Shaping a minibinder against an archaeal phosphatase domain

The target is an archaeal protein containing a phosphotyrosine protein phosphatase I domain. The site is built mostly from loops, with a short stretch of helix, and mixes charged and nonpolar side chains.

Target sequence: MNFPYKSVLVVCSVNVARSCMAEGFLRDCFSKNNLKIDVKSGGIASNARDGCLISIDAQDVMKEIGIELSDTSESIDLKKEEHRKLIKEADLILTLTEKHKEDILKFEEINNKSVFTIKEFAGENGDIEDPSMKGIEGFRLIRDEIKDCLMKGLQNSLGII

The starting binder has 63 residues: DLREKVKSFENKDDAKVFIMDYLYEVEKELRENGYDLKSEEVKEFMYSLEDELVSAREEKFGQ

Modelled complex:
Amino acid sequence: MNFPYKSVLVVCSVNVARSCMAEGFLRDCFSKNNLKIDVKSGGIASNARDGCLISIDAQDVMKEIGIELSDTSESIDLKKEEHRKLIKEADLILTLTEKHKEDILKFEEINNKSVFTIKEFAGENGDIEDPSMKGIEGFRLIRDEIKDCLMKGLQNSLGII
Amino acid sequence: DLREKVKSFENKDDAKVFIMDYLYEVEKELRENGYDLKSEEVKEFMYSLEDELVSAREEKFGQ
């Protein structure tokens, strides 16, 4: 298997929950496997904005599996011109939903980059639901779904277990 | 009345966006006023507020 990417951008709606959890898992996995692959995340929905902290629930559920998300990291609105370089610099773009994928593909910075939903990356179809307003159990379920999908995708590409 | 505002939306997706934006603005005001967002007091306040707004949305739209 060949994972030809050196930088990954993870995209969700507002960059405080799903994309942060996915980013954290990928960074932890690459670090533990001594892979020098950069991982970043951002939001693309109409209500995305800069400067929001990572959801406390997201931080808590990731800590349960031994992954510390930054408590000072701030959200990024990928629609702002000053942040478009994140799209340009990424080799692989992973989105949490088909809607996110459709939206990011409208950016000229994409320019033939690999873009998959996390479900597609796992060899599946569909969306990873927003855990917001579903309590800590909702965050745990979505955390586990993201982890399982990313592990499948990385297994197919890198053979990482 | 925040509950009435939540129930005023025609569909549950618009209500969800409102709730998420409102909670963000409350967190922002708390941070700007020096509150520790990770403290148990603030977390309990934010969970209680979220539960109230989610309850209103569920009352109007079901699940």

On binder helix 2, K16 pairs with target D130, D21 and E25 with target R49, and R31 with target E74, while Y24 rests against target R49 and C52. Binder K38, in the following loop, pairs with target D71. Binder helix 3 meets target I56, D57 and D60, and both helices touch target M133.

Every structure here, and every gain, loss or lack of change, is a computational estimate rather than a measurement. Each step edits the best binder so far, called the template, and is compared with it.

Step 1 makes M20F, D21Q and K38E, and the variant ranks worse. The model cannot place it reliably, so only the old contacts offer clues. The edits enlarge a side chain beside target S132, neutralize a partner of target R49 and put an acid where lysine paired with target D71. Any of these could contribute, and the starting design remains the template.

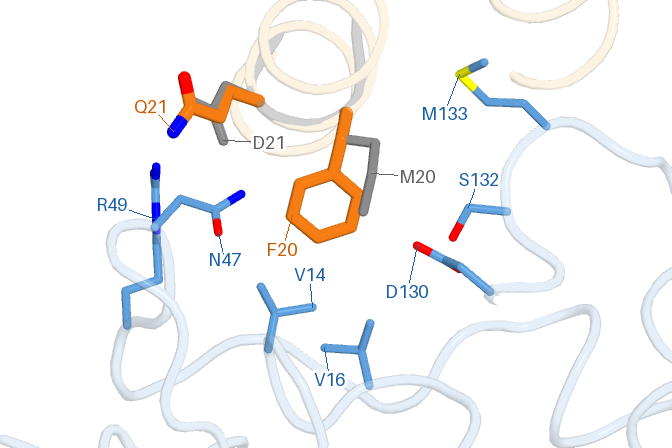
M20F and D21Q, laid onto the earlier pose, with old side chains in gray, new ones in orange and target residues, including N47, R49 and S132, in blue. Only one of the repeated predictions is pictured each time, with dashes for its possible hydrogen bonds; some don't hold up in repeat predictions, and the text doesn't count them.

Step 2 combines Y47R, E50K and Q63N, and predicted binding is stronger. Binder Y47 hydrogen bonded to target D57, whereas arginine forms salt bridges with both D57 and D60, although binder K43 loses its own bridge to D60. The new K50 also pairs with D57 and bonds to the backbone of target S132. N63 has no lasting contact. Positive charge on helix 3 plausibly suits this acidic patch, and all three edits enter the template.

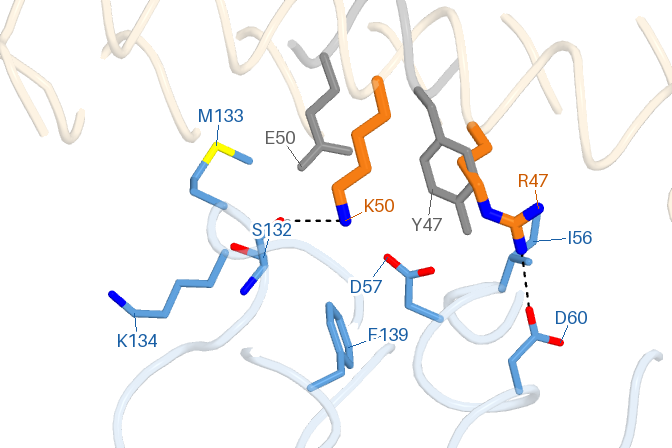
Y47R and E50K with target D57, D60 and S132.

Step 3 makes Y24F alone, which is predicted to be advantageous. The ring keeps its contacts with target R49 and C52 and now also lies against V14 and V16. Since only a hydroxyl is removed, a reasonable inference is that this nonpolar patch prefers a side chain without a polar tip. F24 is carried forward.

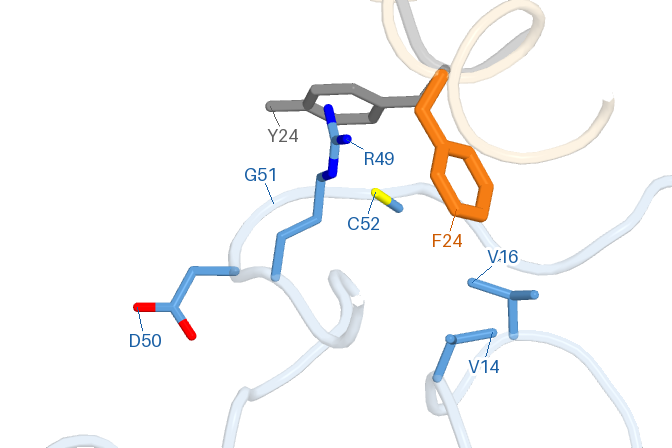
Y24F with target V14, V16, R49 and C52.

With K38R and E58Q, step 4 ranks better. Binder R38 extends the lysine's contact with target D71 to T72, perhaps because its broad guanidinium group covers more of the loop. Q58 only grazes target M133, as the glutamate did. The two contributions cannot be separated, and both edits are kept.

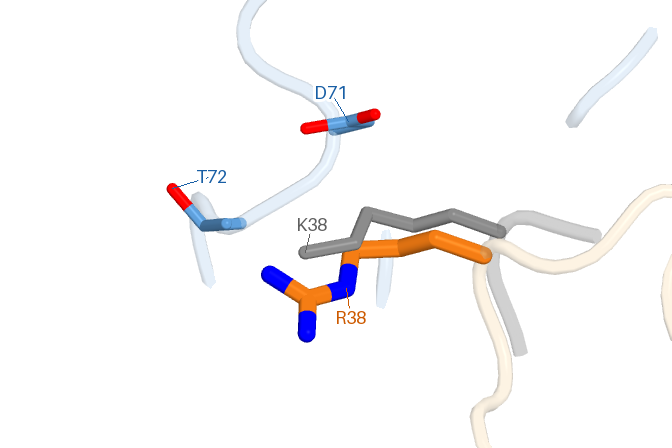
K38R with target D71 and T72.

Step 5 introduces R38L, K43G and V54A, and the binder is much less likely to bind, by the model. No dependable placement emerges. The old side chains touched target D71 and T72, I56, and M133, respectively. Each replacement is smaller, and glycine tends to destabilize a helix, so lost surface and a looser fold are both possible causes. The template stands.

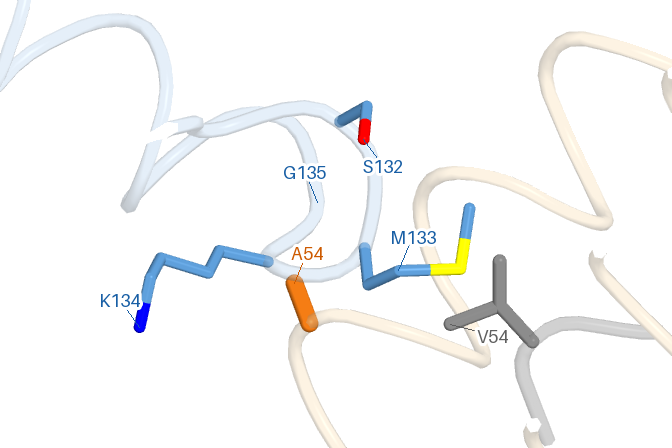
V54A, laid onto the earlier pose, near target M133.

Step 6 brings M20I, E25D, E27Q and L30N, and predicted binding strengthens. Binder D25 preserves the salt bridge to target R49, and Q27, like the glutamate, lies against target L53 and bonds to its backbone. I20 touches target S132 and M133 more lightly than methionine did, and N30 stays out of contact. The bridge from binder K50 to target D57 reappears, but the contacts offer little other explanation. All four edits join the template.

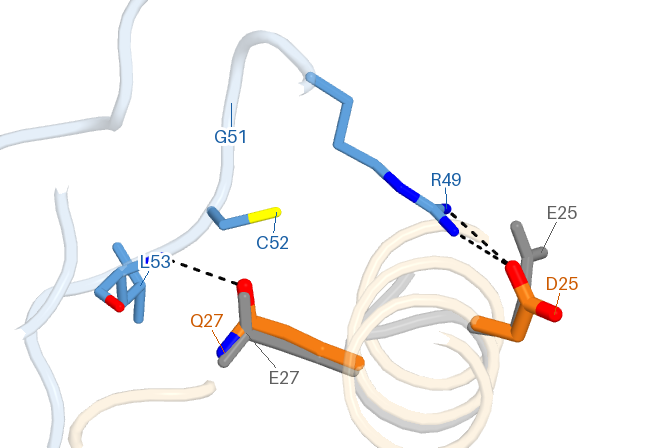
E27Q and E25D with target R49 and L53.

In step 7, K16R, M46R, K50R and R57Q together rank worse. Binder R16 still pairs with target D130, R46 only brushes target I56, and Q57 still meets target M133. R50 keeps the bridge to target D57 but lacks the lysine's bond to the S132 backbone. That small difference does not establish a cause, and the edits are dropped.

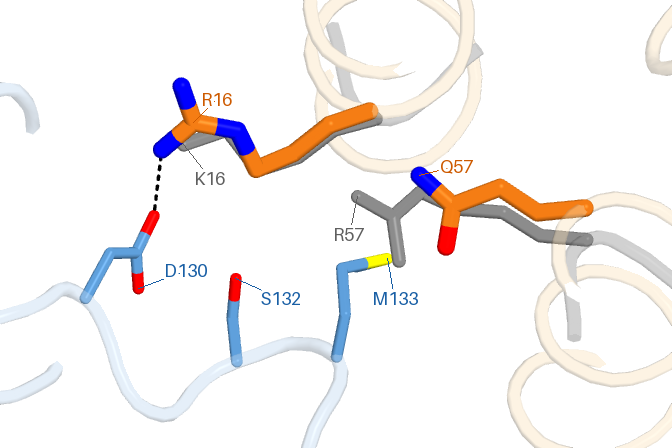
K16R and R57Q with target D130 and M133.

Step 8 makes E10D, D21N, K43M and R57H, and the result is more likely to bind, by the model. Binder N21 trades a salt bridge with target R49 for a hydrogen bond to target N47, leaving binder D25 to pair with R49. H57 stays against target M133, M43 loosens the contact with target I56, and D10 makes none. Binder R38 gains contact with target L53. Binder K50 loses its bond to the S132 backbone, so that bond appears dispensable. No single edit can be credited, and this variant becomes the template.

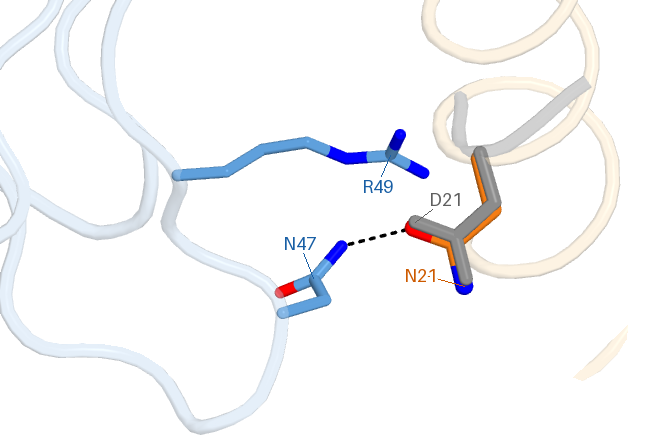
D21N with target N47 and R49.

The edits of step 9, F24D, R38E, R47K and Q58E, are predicted to be very damaging. Binder D24 gains a salt bridge to target R49 but abandons V14 and V16. In the template, binder R38 bonds to the backbones of target D71 and S73 and pairs with E74; glutamate loses these links and brings like charge near D71. Binder K47 still pairs with target D60, but E58 lacks the glutamine's bond to the M133 backbone, and binder Q27 leaves target L53. One new ion pair seems poor compensation, and nothing is kept.

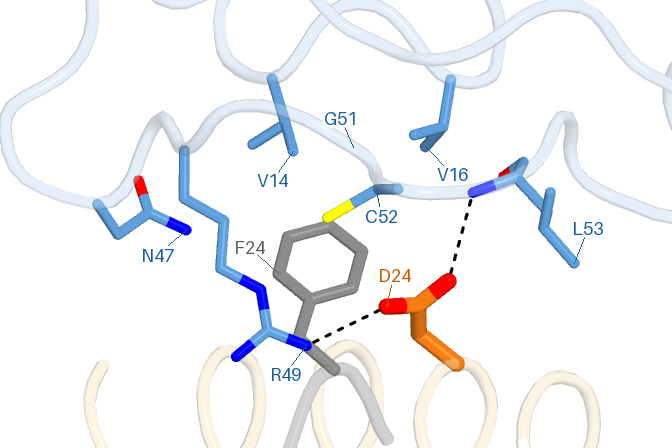
F24D with target V14, V16, R49 and C52.

Step 10 tries N11D, N21D, F24M and N33A, a set predicted to be tolerated, with about the same rank. Binder D21 bonds to target N47 as asparagine did, and positions 11 and 33 make no lasting contact. M24 holds target R49 and C52 but not the valines, while binder M43 settles against target I56. Losing the valine contacts is thus not always costly, at least with a flexible nonpolar replacement and these accompanying edits. The template is unchanged.

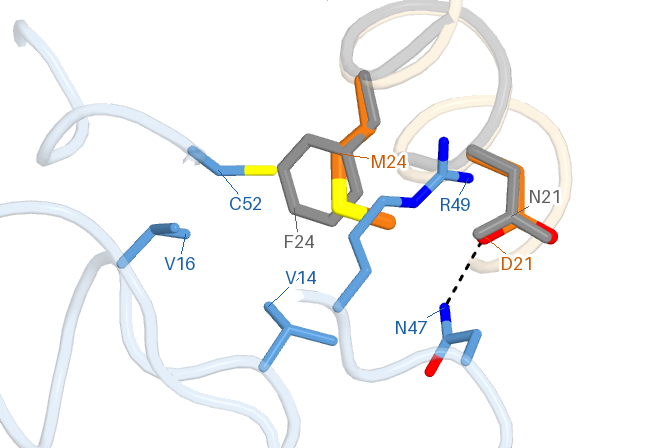
F24M and N21D with target V14, V16, N47, R49 and C52.

After I19V, L37Y, K50D and N63F in step 11, predicted binding is far weaker, and the model finds no trustworthy arrangement. Binder I19 and L37 had rested on target M133 and L53, and N63 had grazed target M133 and K134. K50D puts an acid where lysine paired with target D57. Repulsion is a plausible cause, though the changes in size may also matter. The edits are discarded.

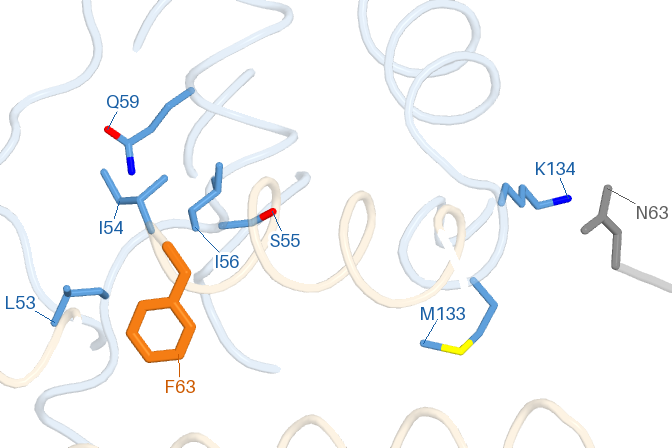
N63F, laid onto the earlier pose, with target residues including M133 and K134.

Step 12, with K16Y, M43I, V54T and H57L, ranks far worse. Binder Y16 replaces the salt bridge to target D130 with a hydrogen bond. T54 and L57 still touch target M133, but binder Q58 loses its bond to that residue's backbone. I43 gains contact with target I56. The missing ion pair and a polar threonine beside methionine may be responsible, though neither is isolated. The template is retained.

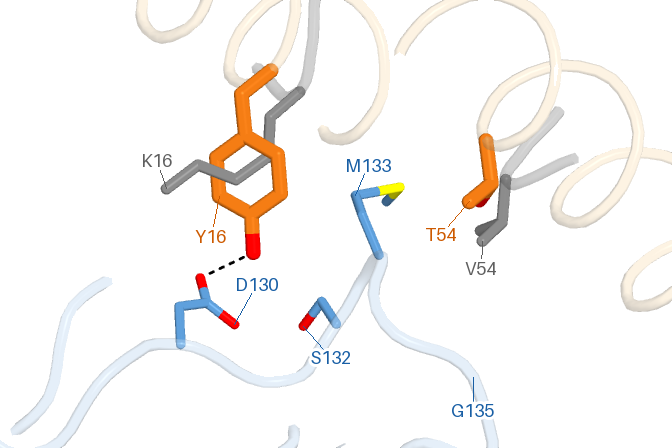
K16Y and V54T with target D130 and M133.

Step 13 makes I20F, R38M, R47K and K50R, and predicted binding is again much weaker. Binder M38 touches target D71 but cannot supply arginine's polar links to the loop. F20 presses on target V14 and C52 while binder F24 loses V14 and V16, suggesting that the rings compete for space. Binder K47 and R50 keep their salt bridges. None of these edits is adopted.

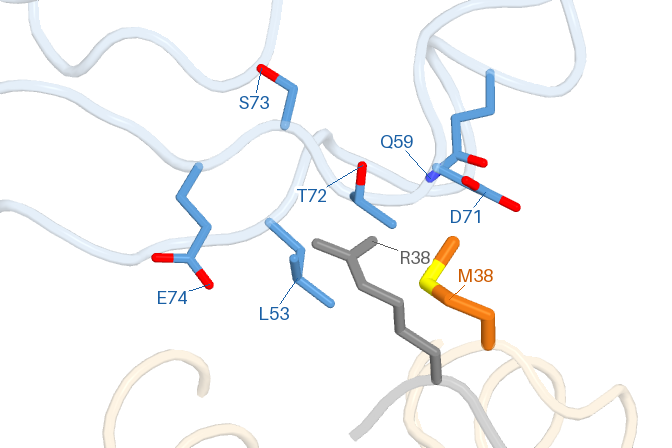
R38M with target L53, D71, T72, S73 and E74.

The pair F24I and H57Y, in step 14, is predicted to be strongly damaging. Binder I24 keeps target R49 and C52 and loses the valines, while Y57 still meets target M133. Methionine at position 24 lost the same contacts without an overall penalty, so the contacts alone do not explain this result. Isoleucine's branching or tyrosine's bulk might matter. The template stays.

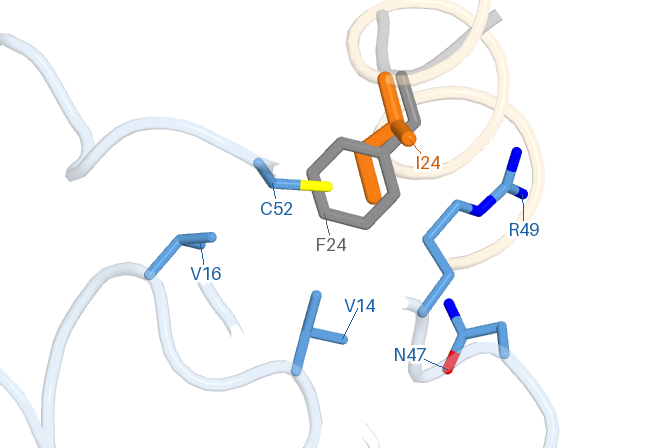
F24I with target V14, V16, R49 and C52.

Step 15 applies I20V and R31I, which rank worse. Binder position 20 has only faint contacts before and after. Binder R31, however, bonded to the backbone of target G51 and paired with target E74, and isoleucine does neither. That is the likelier source of the decline, and both edits are set aside.

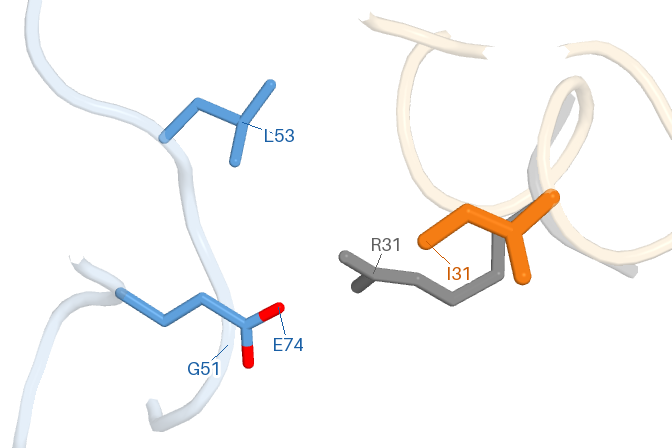
R31I with target G51, L53 and E74.

Step 16 makes V17S alone, and predicted binding is essentially unchanged. The valine's faint contact with target N47 disappears, as does the hydrogen bond from binder N21 to N47. This edge of the site appears to contribute little, and the template keeps its valine.

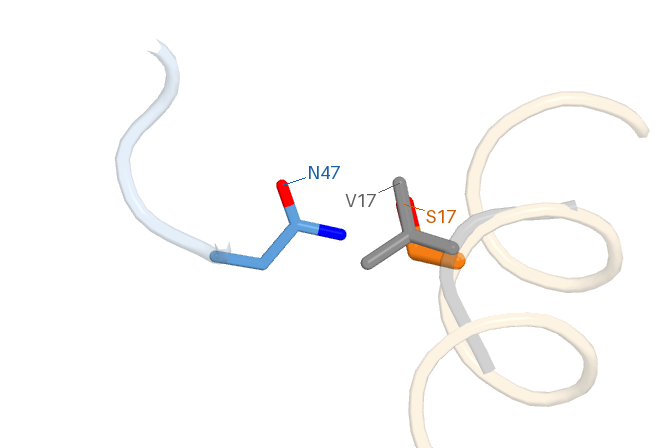
V17S with target N47.

With F24Y, R31L, R47K and Q58D, step 17 is far less likely to bind, by the model. The binder shifts on the target, and Y24 retains only target C52. Binder L31 merely brushes target L53, K47 and D58 have no lasting contacts, and Q27 and L37 both leave L53. The result agrees with the earlier preference for phenylalanine over tyrosine, but many anchors are lost at once. The edits are not kept.

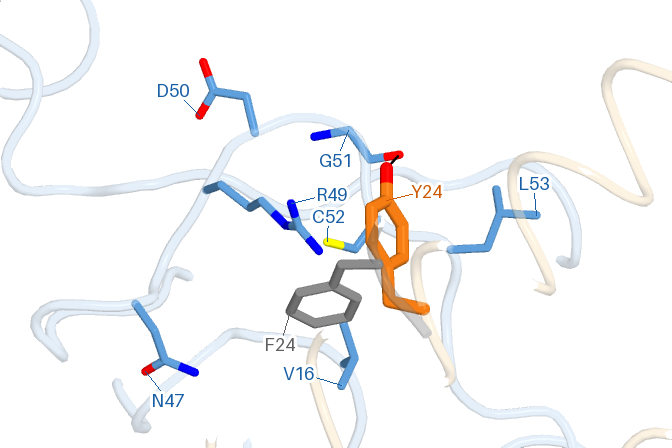
F24Y with target V16, R49 and C52.

The best design overall is the template from step 8, which carries the edits of steps 2, 3, 4, 6 and 8. It ranks far better than the start, and its modelled interface is confident.

Its sequence is: DLREKVKSFDNKDDAKVFIINYLFDVQKENRENGYDLRSEEVMEFMRSLKDELVSAHQEKFGN

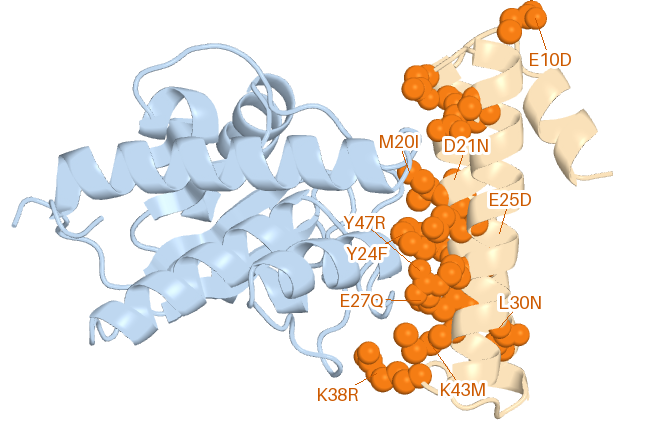
The whole final complex, with the target in pale blue, the binder in pale orange and side chains that differ from the start as orange spheres.

The predictions favor a nonpolar side chain at binder position 24, against target V14, V16, R49 and C52. Phenylalanine over tyrosine is the one gain isolated by a single edit, and methionine appears acceptable. Binder I19, V54 and H57 gather around target M133, with Q58 bonding to its backbone, while binder Q27 and L37 cover target L53.

Around these contacts, the predictions favor positive charges facing the target's acids: binder K16 at target D130, R31 and R38 at target E74 and the neighboring loop backbones, R47 at target D60, and K50 at target D57. Target R49 takes an acid at binder position 25, while binder positions 17 and 21 seem more permissive.

The predictions disfavor acids at binder positions 24, 38 and 50, nonpolar replacements for R31 or R38, and phenylalanine at position 20. Even the charge-preserving R47K and K50R appear only in variants that rank worse. These cautions come from combined edits, so they are firmer as a pattern than as verdicts on single residues.